# Editing a nanobody against a YbeD family protein

The target was a YbeD family protein from unclassified Mesosutterella, possibly a single domain of it: MKEENQRRQVLVFPCPFTIKVVGIKRESLFDEINSCVLELCPEYSPEKTARRLSARGRYESFSVVVQAQSREHLDHLYAKLVKIEGVKFVL

The starting binder was a 116-residue nanobody: EVQLVESGGGLVQAGGSLRLFCAASGFTLSDYAMAWLRQAPGKRREWVALINKLGYISYADSVKDRFTISRDNAKNTVSLQMNSLKPEDTAIYFCARFDGDTVDLWGQGTQVTVSS

The predicted pose of the binder on its target:
Amino acid sequence: MKEENQRRQVLVFPCPFTIKVVGIKRESLFDEINSCVLELCPEYSPEKTARRLSARGRYESFSVVVQAQSREHLDHLYAKLVKIEGVKFVL
Amino acid sequence: EVQLVESGGGLVQAGGSLRLFCAASGFTLSDYAMAWLRQAPGKRREWVALINKLGYISYADSVKDRFTISRDNAKNTVSLQMNSLKPEDTAIYFCARFDGDTVDLWGQGTQVTVSS
Repeated sequence: MKEENQRRQVLVFPCPFTIKVVGIKRESLFDEINSCVLELCPEYSPEKTARRLSARGRYESFSVVVQAQSREHLDHLYAKLVKIEGVKFVL
Repeated sequence: EVQLVESGGGLVQAGGSLRLFCAASGFTLSDYAMAWLRQAPGKRREWVALINKLGYISYADSVKDRFTISRDNAKNTVSLQMNSLKPEDTAIYFCARFDGDTVDLWGQGTQVTVSS
């Protein structure tokens, strides 16, 4: 366990939390991210998600804001998001 | 001053293993998302593996199941275990720290050469 105290941030749930999803730019990626997040976060607002293209336009990042309910909730969100085709990293 | 220093690179036969280390100084590594990237001769720098500040991990498809990123908070290091190495893994490997979704600190890089 020497690691829970190895400096993971202490989160007090529920809390607003921003998850950054970075993937290959493709037409349906945003819709797939939104569908994934809505399954776990029914009050999620896709219109609040900021989108940014990389300098060369090959990747797109999405700053997804959710109301995180627990560490288990975040675990589930990250696990599903990282599996979306075209997603490279989830920050 | 803040810096990242990579080590552990070298020459290895195809099928072999190598472990890279990245030591951070001047900041607490677990407060940031950290990544390994690589650049092969004549190619663009590409993402290899990332661990975010909560401990969630992402891998490039080309290295999934062969490479393992891990973080040692007590030593303030991040490492990359590379197994089943292939000649196409030959590259300079860089450790990187993220500020938001962009890299704001790079290491000097360490060369990995995989011979057939």

The site spanned target helices (including Arg71, Asp75 and Tyr78), strands (including Phe17, Ser61 and Phe89 to Leu91) and nearby loops. The starting nanobody met it mainly through CDR2, with contributions from CDR3 and framework Trp47. Numbering is sequential along each chain, rather than by an antibody scheme.

All structures, and all gains, losses and ties, were computed rather than measured. Each mutant was built from and compared with the best design so far, the incumbent.

## 1. p.Ser58Tyr

The p.Ser58Tyr mutant was expected to bind about as well as the starting design. In CDR2, Ser58 lay against target Phe89 and hydrogen-bonded to the Val90 backbone. Tyrosine kept both interactions and also reached Val82, but the added contact brought no clear benefit.

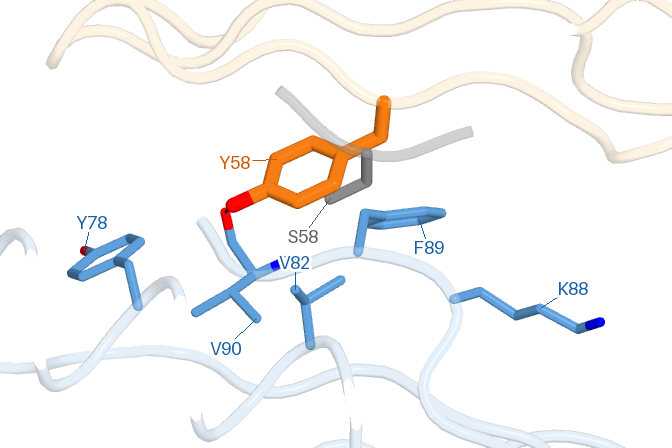
Binder edit p.Ser58Tyr near target Val82, Phe89 and Val90, with the old side chain gray, the new one orange and target residues blue. Here and below, any dashes link polar atoms that lie close in one sampled model; the text counts only contacts that most of the models share.

## 2. p.Asp101Ser

With p.Asp101Ser, a weaker binder was expected. Asp101 in CDR3 had hydrogen-bonded to target Ser61, whereas serine only rested against Lys20. The shorter, neutral side chain probably suited this basic neighborhood less well.

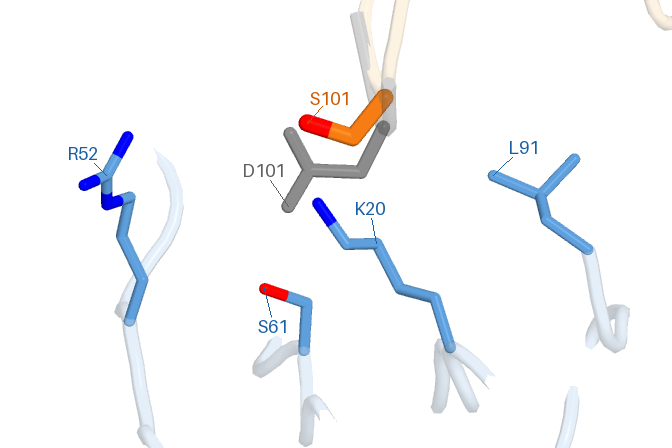
Edit p.Asp101Ser beside target Lys20, Arg52 and Ser61.

## 3. p.Leu54Val

The p.Leu54Val edit was expected to give a much weaker binder. Leu54 in CDR2 had contacted target Phe17 and formed a backbone hydrogen bond to Arg71; the mutant could not be placed reliably. Valine, shorter and branched nearer the backbone, may have lacked the reach or altered the loop.

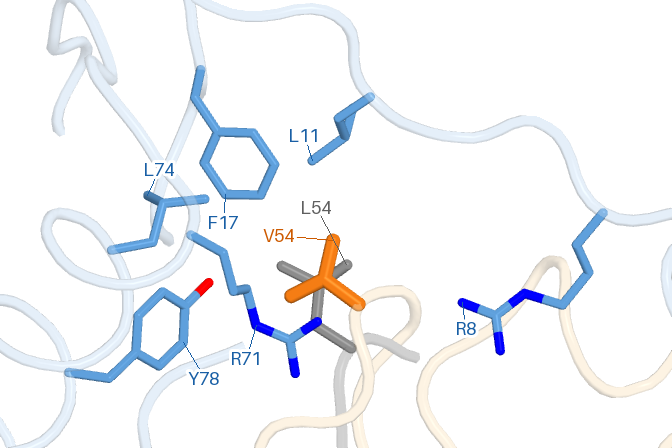
Edit p.Leu54Val among target Leu11, Phe17 and Arg71.

## 4. p.Gly55Met

Expected binding was essentially unchanged by p.Gly55Met. Neither residue at this CDR2 position held a consistent target contact, suggesting that there was room for a side chain but little for it to engage.

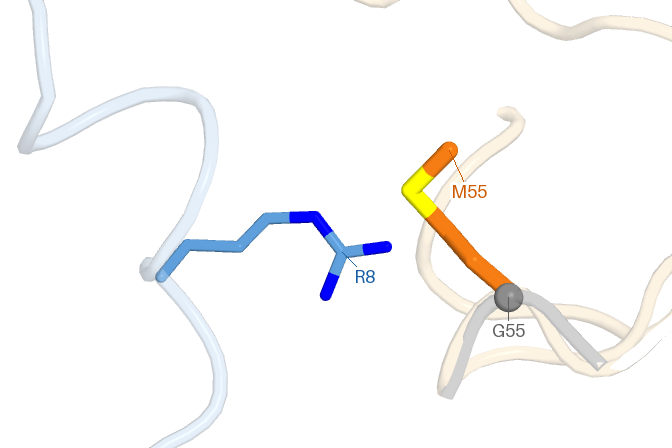
Edit p.Gly55Met near target Arg8.

## 5. p.Leu50Ala

The p.Leu50Ala mutant was expected to be a weaker binder. Leu50 in CDR2 had covered target Phe89 and Leu91, while alanine reached only Phe89. Truncation probably left this hydrophobic patch less well buried.

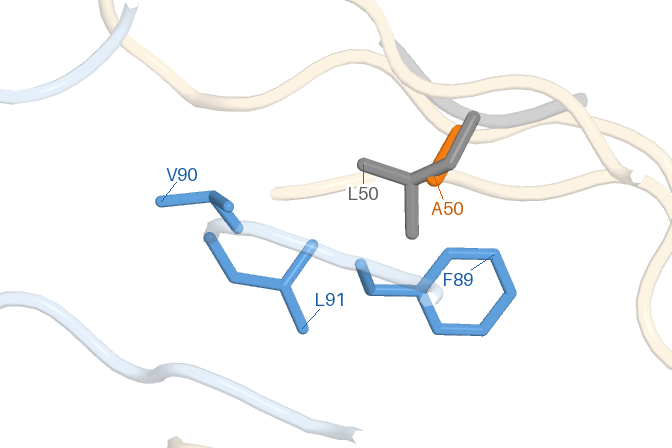
Edit p.Leu50Ala facing target Phe89, Val90 and Leu91.

## 6. p.Gly55Pro

For p.Gly55Pro, the expectation was a weaker binder. Unlike glycine, Pro55 made a backbone hydrogen bond to target Arg71, but neighboring binder Tyr56 lost its hydrogen bonds to the Asp75 side chain and backbone. Because methionine had been tolerated, proline's backbone constraint was a likelier cause than bulk.

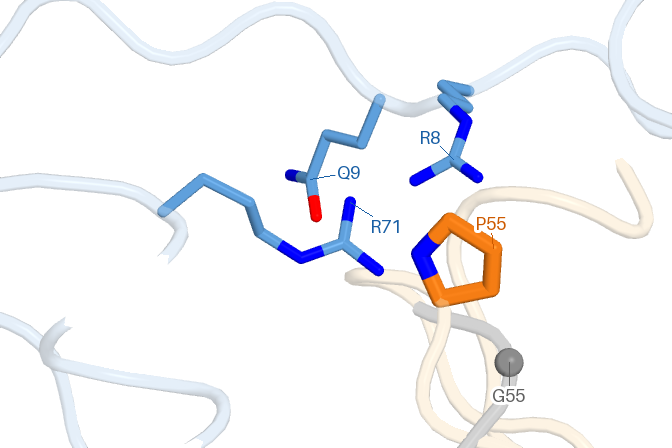
Edit p.Gly55Pro near target Arg8, Gln9 and Arg71.

## 7. p.Asp31Leu/p.Asp99Glu/p.Gly100Asp

The p.Asp31Leu/p.Asp99Glu/p.Gly100Asp mutant was expected to be a stronger binder and became the incumbent. Positions 31 (CDR1) and 99 (CDR3) had no persistent target contact before or after. In CDR3, Gly100 had only grazed target Leu91, whereas Asp100 formed a salt bridge with Lys20. Binder Arg44 also no longer lay close to the like-charged target Arg56. The salt bridge was a plausible contributor, but no edit was tested alone.

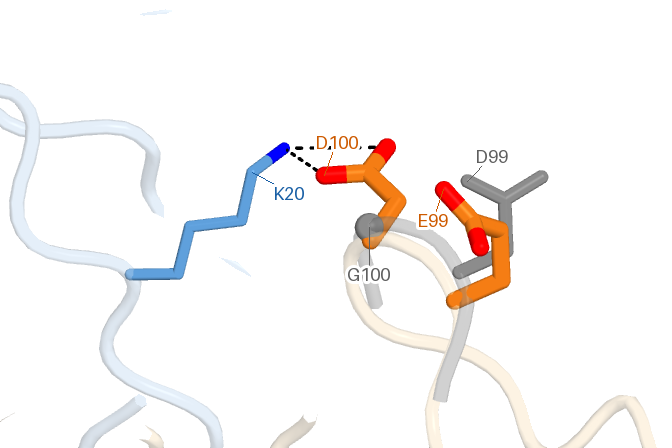
Edits p.Gly100Asp and p.Asp99Glu with target Lys20.

## 8. p.Tyr56Lys/p.Phe98Trp

A much weaker binder was expected from p.Tyr56Lys/p.Phe98Trp, and its binding mode was uncertain. Tyr56 in CDR2 had lain against target Leu74, Asp75 and Tyr78 and hydrogen-bonded to Arg71 and Asp75. Phe98 in CDR3 had contacted Phe89 and Leu91. Lysine removed the ring and added positive charge near Arg71, while tryptophan may have been too large; either could have been responsible.

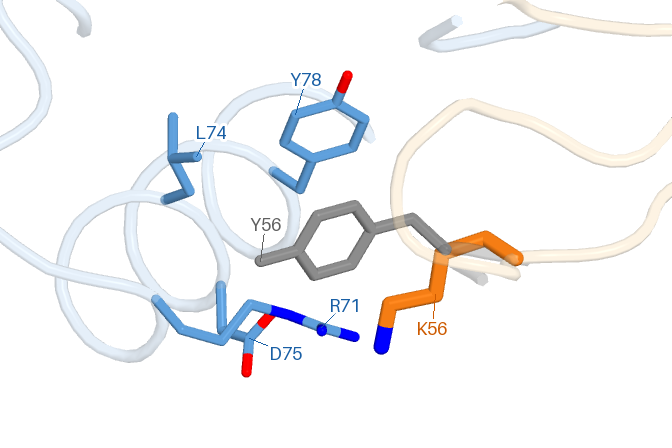
Edit p.Tyr56Lys beside target Arg71, Leu74, Asp75 and Tyr78.

## 9. p.Asp101Tyr

The p.Asp101Tyr mutant was expected to be a far weaker binder. In the incumbent, Asp101 touched target Lys20, formed a salt bridge with Arg52 and hydrogen-bonded to Ser61. Tyrosine leaned against Lys20 and Leu91 but made neither polar interaction. Together with the serine result, this suggested a need for negative charge.

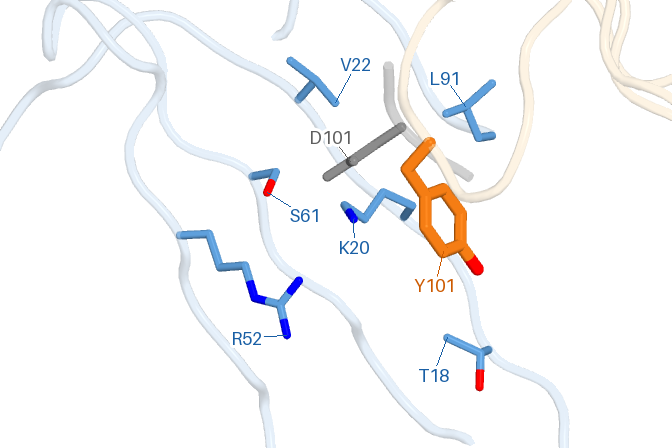
Edit p.Asp101Tyr among target Lys20, Arg52, Ser61 and Leu91.

## 10. p.Asn52Lys/p.Phe98Leu

Combining edits as p.Asn52Lys/p.Phe98Leu was expected to yield a much weaker binder. Asn52 in CDR2 had contacted target Leu91, and binder Phe98 had met both Phe89 and Leu91. No dependable complex emerged, and this mutant alone could not distinguish the effect of added charge from that of a lost ring.

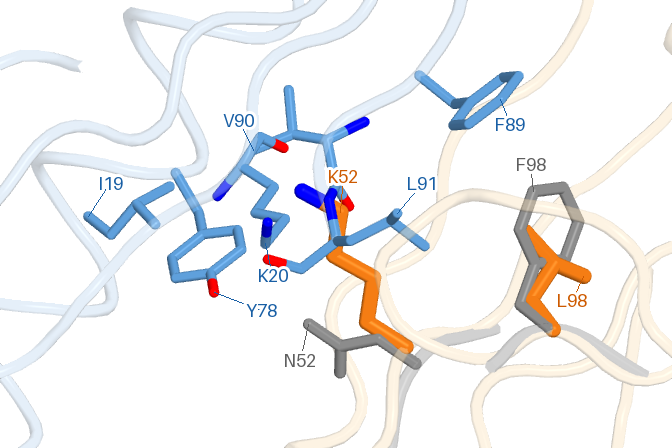
Edits p.Asn52Lys and p.Phe98Leu, overlaid on the incumbent's pose, near target Lys20, Phe89 and Leu91.

## 11. p.Phe98Leu

On its own, p.Phe98Leu was expected to give a stronger binder, and it was carried forward. Leucine kept the contact with target Phe89 but gave up Leu91, and binder Trp47 lost contact with Lys88. These losses did not explain the gain. The result did implicate Lys52 in the preceding mutant, perhaps because a long, charged side chain fitted poorly beside target Leu91.

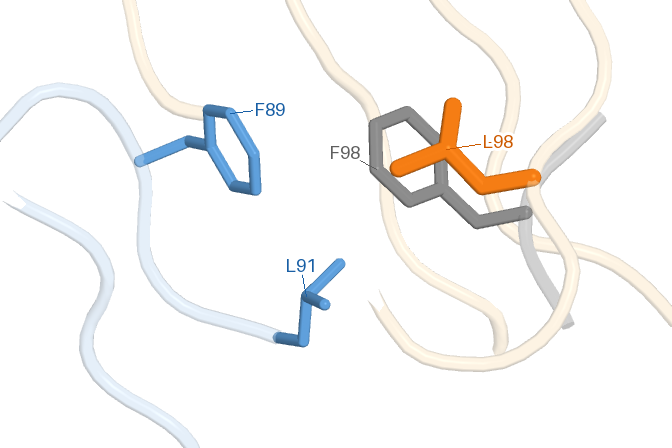
Edit p.Phe98Leu against target Phe89 and Leu91.

## 12. p.Asp101Glu

Neither a stronger nor a weaker binder was expected from p.Asp101Glu, so aspartate was retained. In this background, both acids formed salt bridges with target Lys20 and Arg52 and hydrogen-bonded to Ser61. Charge appeared to matter more than exact length.

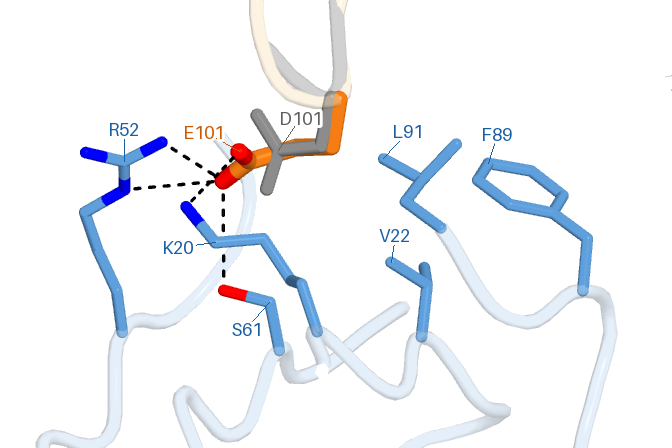
Edit p.Asp101Glu beside target Lys20, Arg52 and Ser61.

## 13. p.Lys53Asn/p.Leu98Met

The p.Lys53Asn/p.Leu98Met mutant was expected to be a stronger binder and replaced the incumbent. In CDR2, Lys53 had brushed target Gln6 and Gln9, while Asn53 lightly touched Arg8. Met98, like leucine, rested on Phe89. The binder shifted position, adding contacts from its Tyr56 to target Arg71 and from its Asp100 to Lys20. Less positive charge near Arg8, or methionine's flexibility, may have helped; the two were not separated.

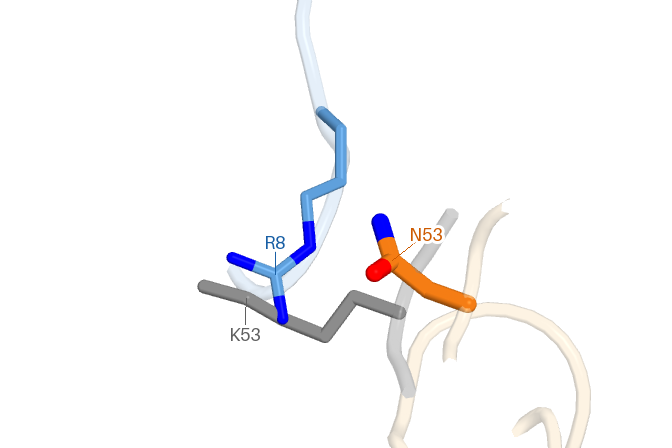
Edit p.Lys53Asn near target Arg8.

## 14. p.Ile57Trp

Introducing p.Ile57Trp was expected to make a weaker binder. Both side chains at this CDR2 position only skimmed target Val82. Binder Thr28 and Leu31 gained contacts with target Glu4, but Met98 lost its contact with Phe89. The bulky ring may have acted indirectly, changing how the binder sat.

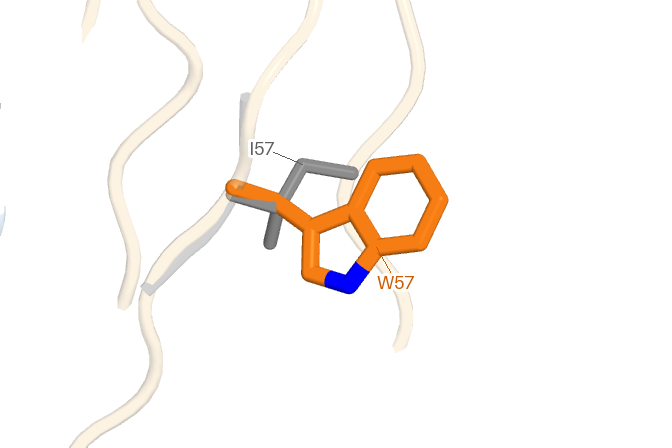
Edit p.Ile57Trp, with no target residue close enough to be drawn.

## 15. p.Tyr56Phe/p.Thr102Phe

The p.Tyr56Phe/p.Thr102Phe mutant was expected to be a weaker binder. Phe56 still lay against target Arg71, Leu74, Asp75 and Tyr78, but lacked tyrosine's hydrogen bonds to Arg71 and Asp75. Position 102 in CDR3 had no stable target contact with either residue. Loss of the tyrosine hydroxyl was a plausible cause, although it was not isolated.

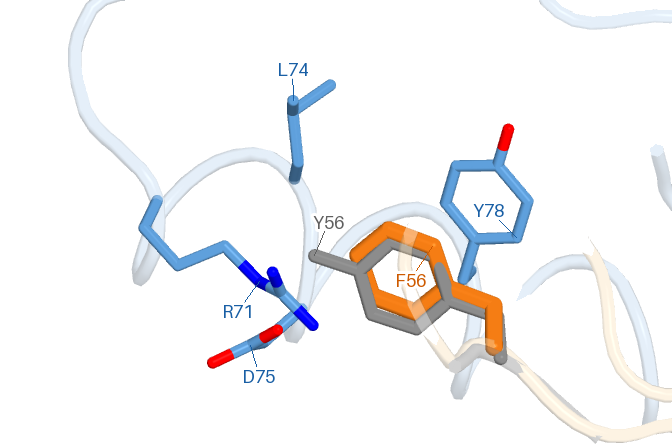
Edit p.Tyr56Phe beside target Arg71, Leu74, Asp75 and Tyr78.

## 16. p.Asn52Gln/p.Asp100Glu/p.Asp101Lys

With p.Asn52Gln/p.Asp100Glu/p.Asp101Lys, a far weaker binder was expected, and no credible docked arrangement was obtained. Binder Asn52 had touched target Leu91, Asp100 had paired with Lys20, and Asp101 had engaged Arg52 and Ser61. Reversing the charge at 101 could have caused repulsion, consistent with the earlier substitutions there, but the longer side chains at 52 and 100 may also have contributed.

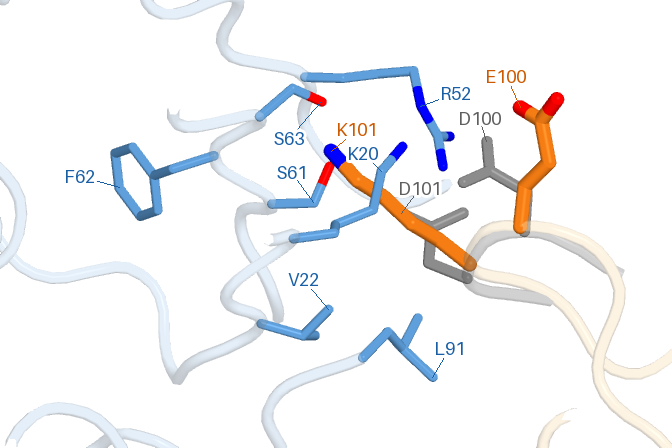
Edits p.Asp101Lys and p.Asp100Glu, overlaid on the incumbent's pose, near target Lys20, Arg52 and Ser61.

## 17. p.Ala33Glu/p.Leu50Ile

The p.Ala33Glu/p.Leu50Ile pair was expected to produce a much weaker binder. Ala33 in CDR1 had made marginal contact with target Leu91; glutamate pressed against it and formed a salt bridge with Lys2. Ile50 kept leucine's contacts with Phe89 and Leu91, while binder Asp100 lost its close packing with Lys20. A charge against the hydrophobic patch or isoleucine's different branching could have been costly, but the contacts did not settle which.

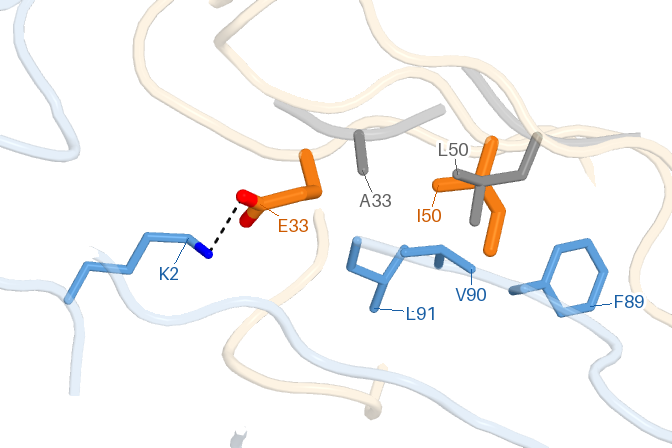
Edits p.Leu50Ile and p.Ala33Glu with target Lys2, Phe89 and Leu91.

## Final design and target preferences

The best design was mutant 13: EVQLVESGGGLVQAGGSLRLFCAASGFTLSLYAMAWLRQAPGKRREWVALINNLGYISYADSVKDRFTISRDNAKNTVSLQMNSLKPEDTAIYFCARMEDDTVDLWGQGTQVTVSS

It differed from the start by p.Asp31Leu/p.Lys53Asn/p.Phe98Met/p.Asp99Glu/p.Gly100Asp. It was expected to be a much stronger binder than the starting nanobody, and its interface was modelled with confidence.

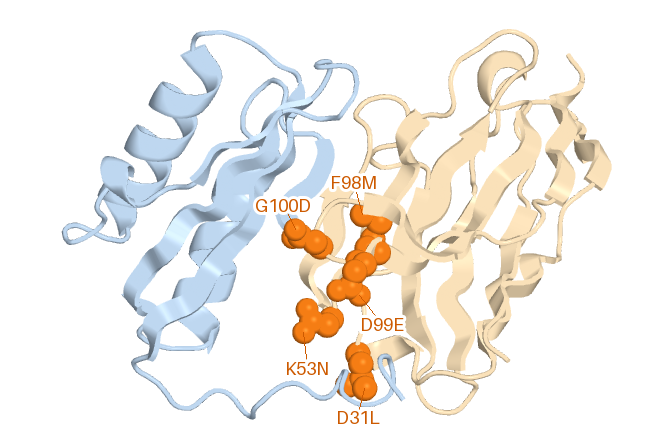
The final complex, with the target pale blue, the binder pale orange and side chains that differ from the start as orange spheres.

The predictions favored three features. First, the target's basic strand patch called for acids in CDR3: aspartate or glutamate at binder position 101, facing Lys20, Arg52 and Ser61, and probably Asp100 to pair with Lys20. Second, the hydrophobic patch at target Phe89 and Leu91 suited binder Leu50 and leucine or methionine at 98, alongside Trp47, Asn52 and Ser58. Third, the target helix from Arg71 to Tyr78 was best met by binder Tyr56, supplying both a ring and a hydroxyl, with Leu54 reaching target Leu11 and Phe17.

The predictions argued against removing the acid at binder position 101, shortening Leu50 or Leu54, and introducing lysine at 52, proline at 55 or tryptophan at 57. Pairs of edits that replaced Tyr56, or combined Glu33 with Ile50, were also disfavored. Extra bulk at 55 or 58 offered no expected advantage.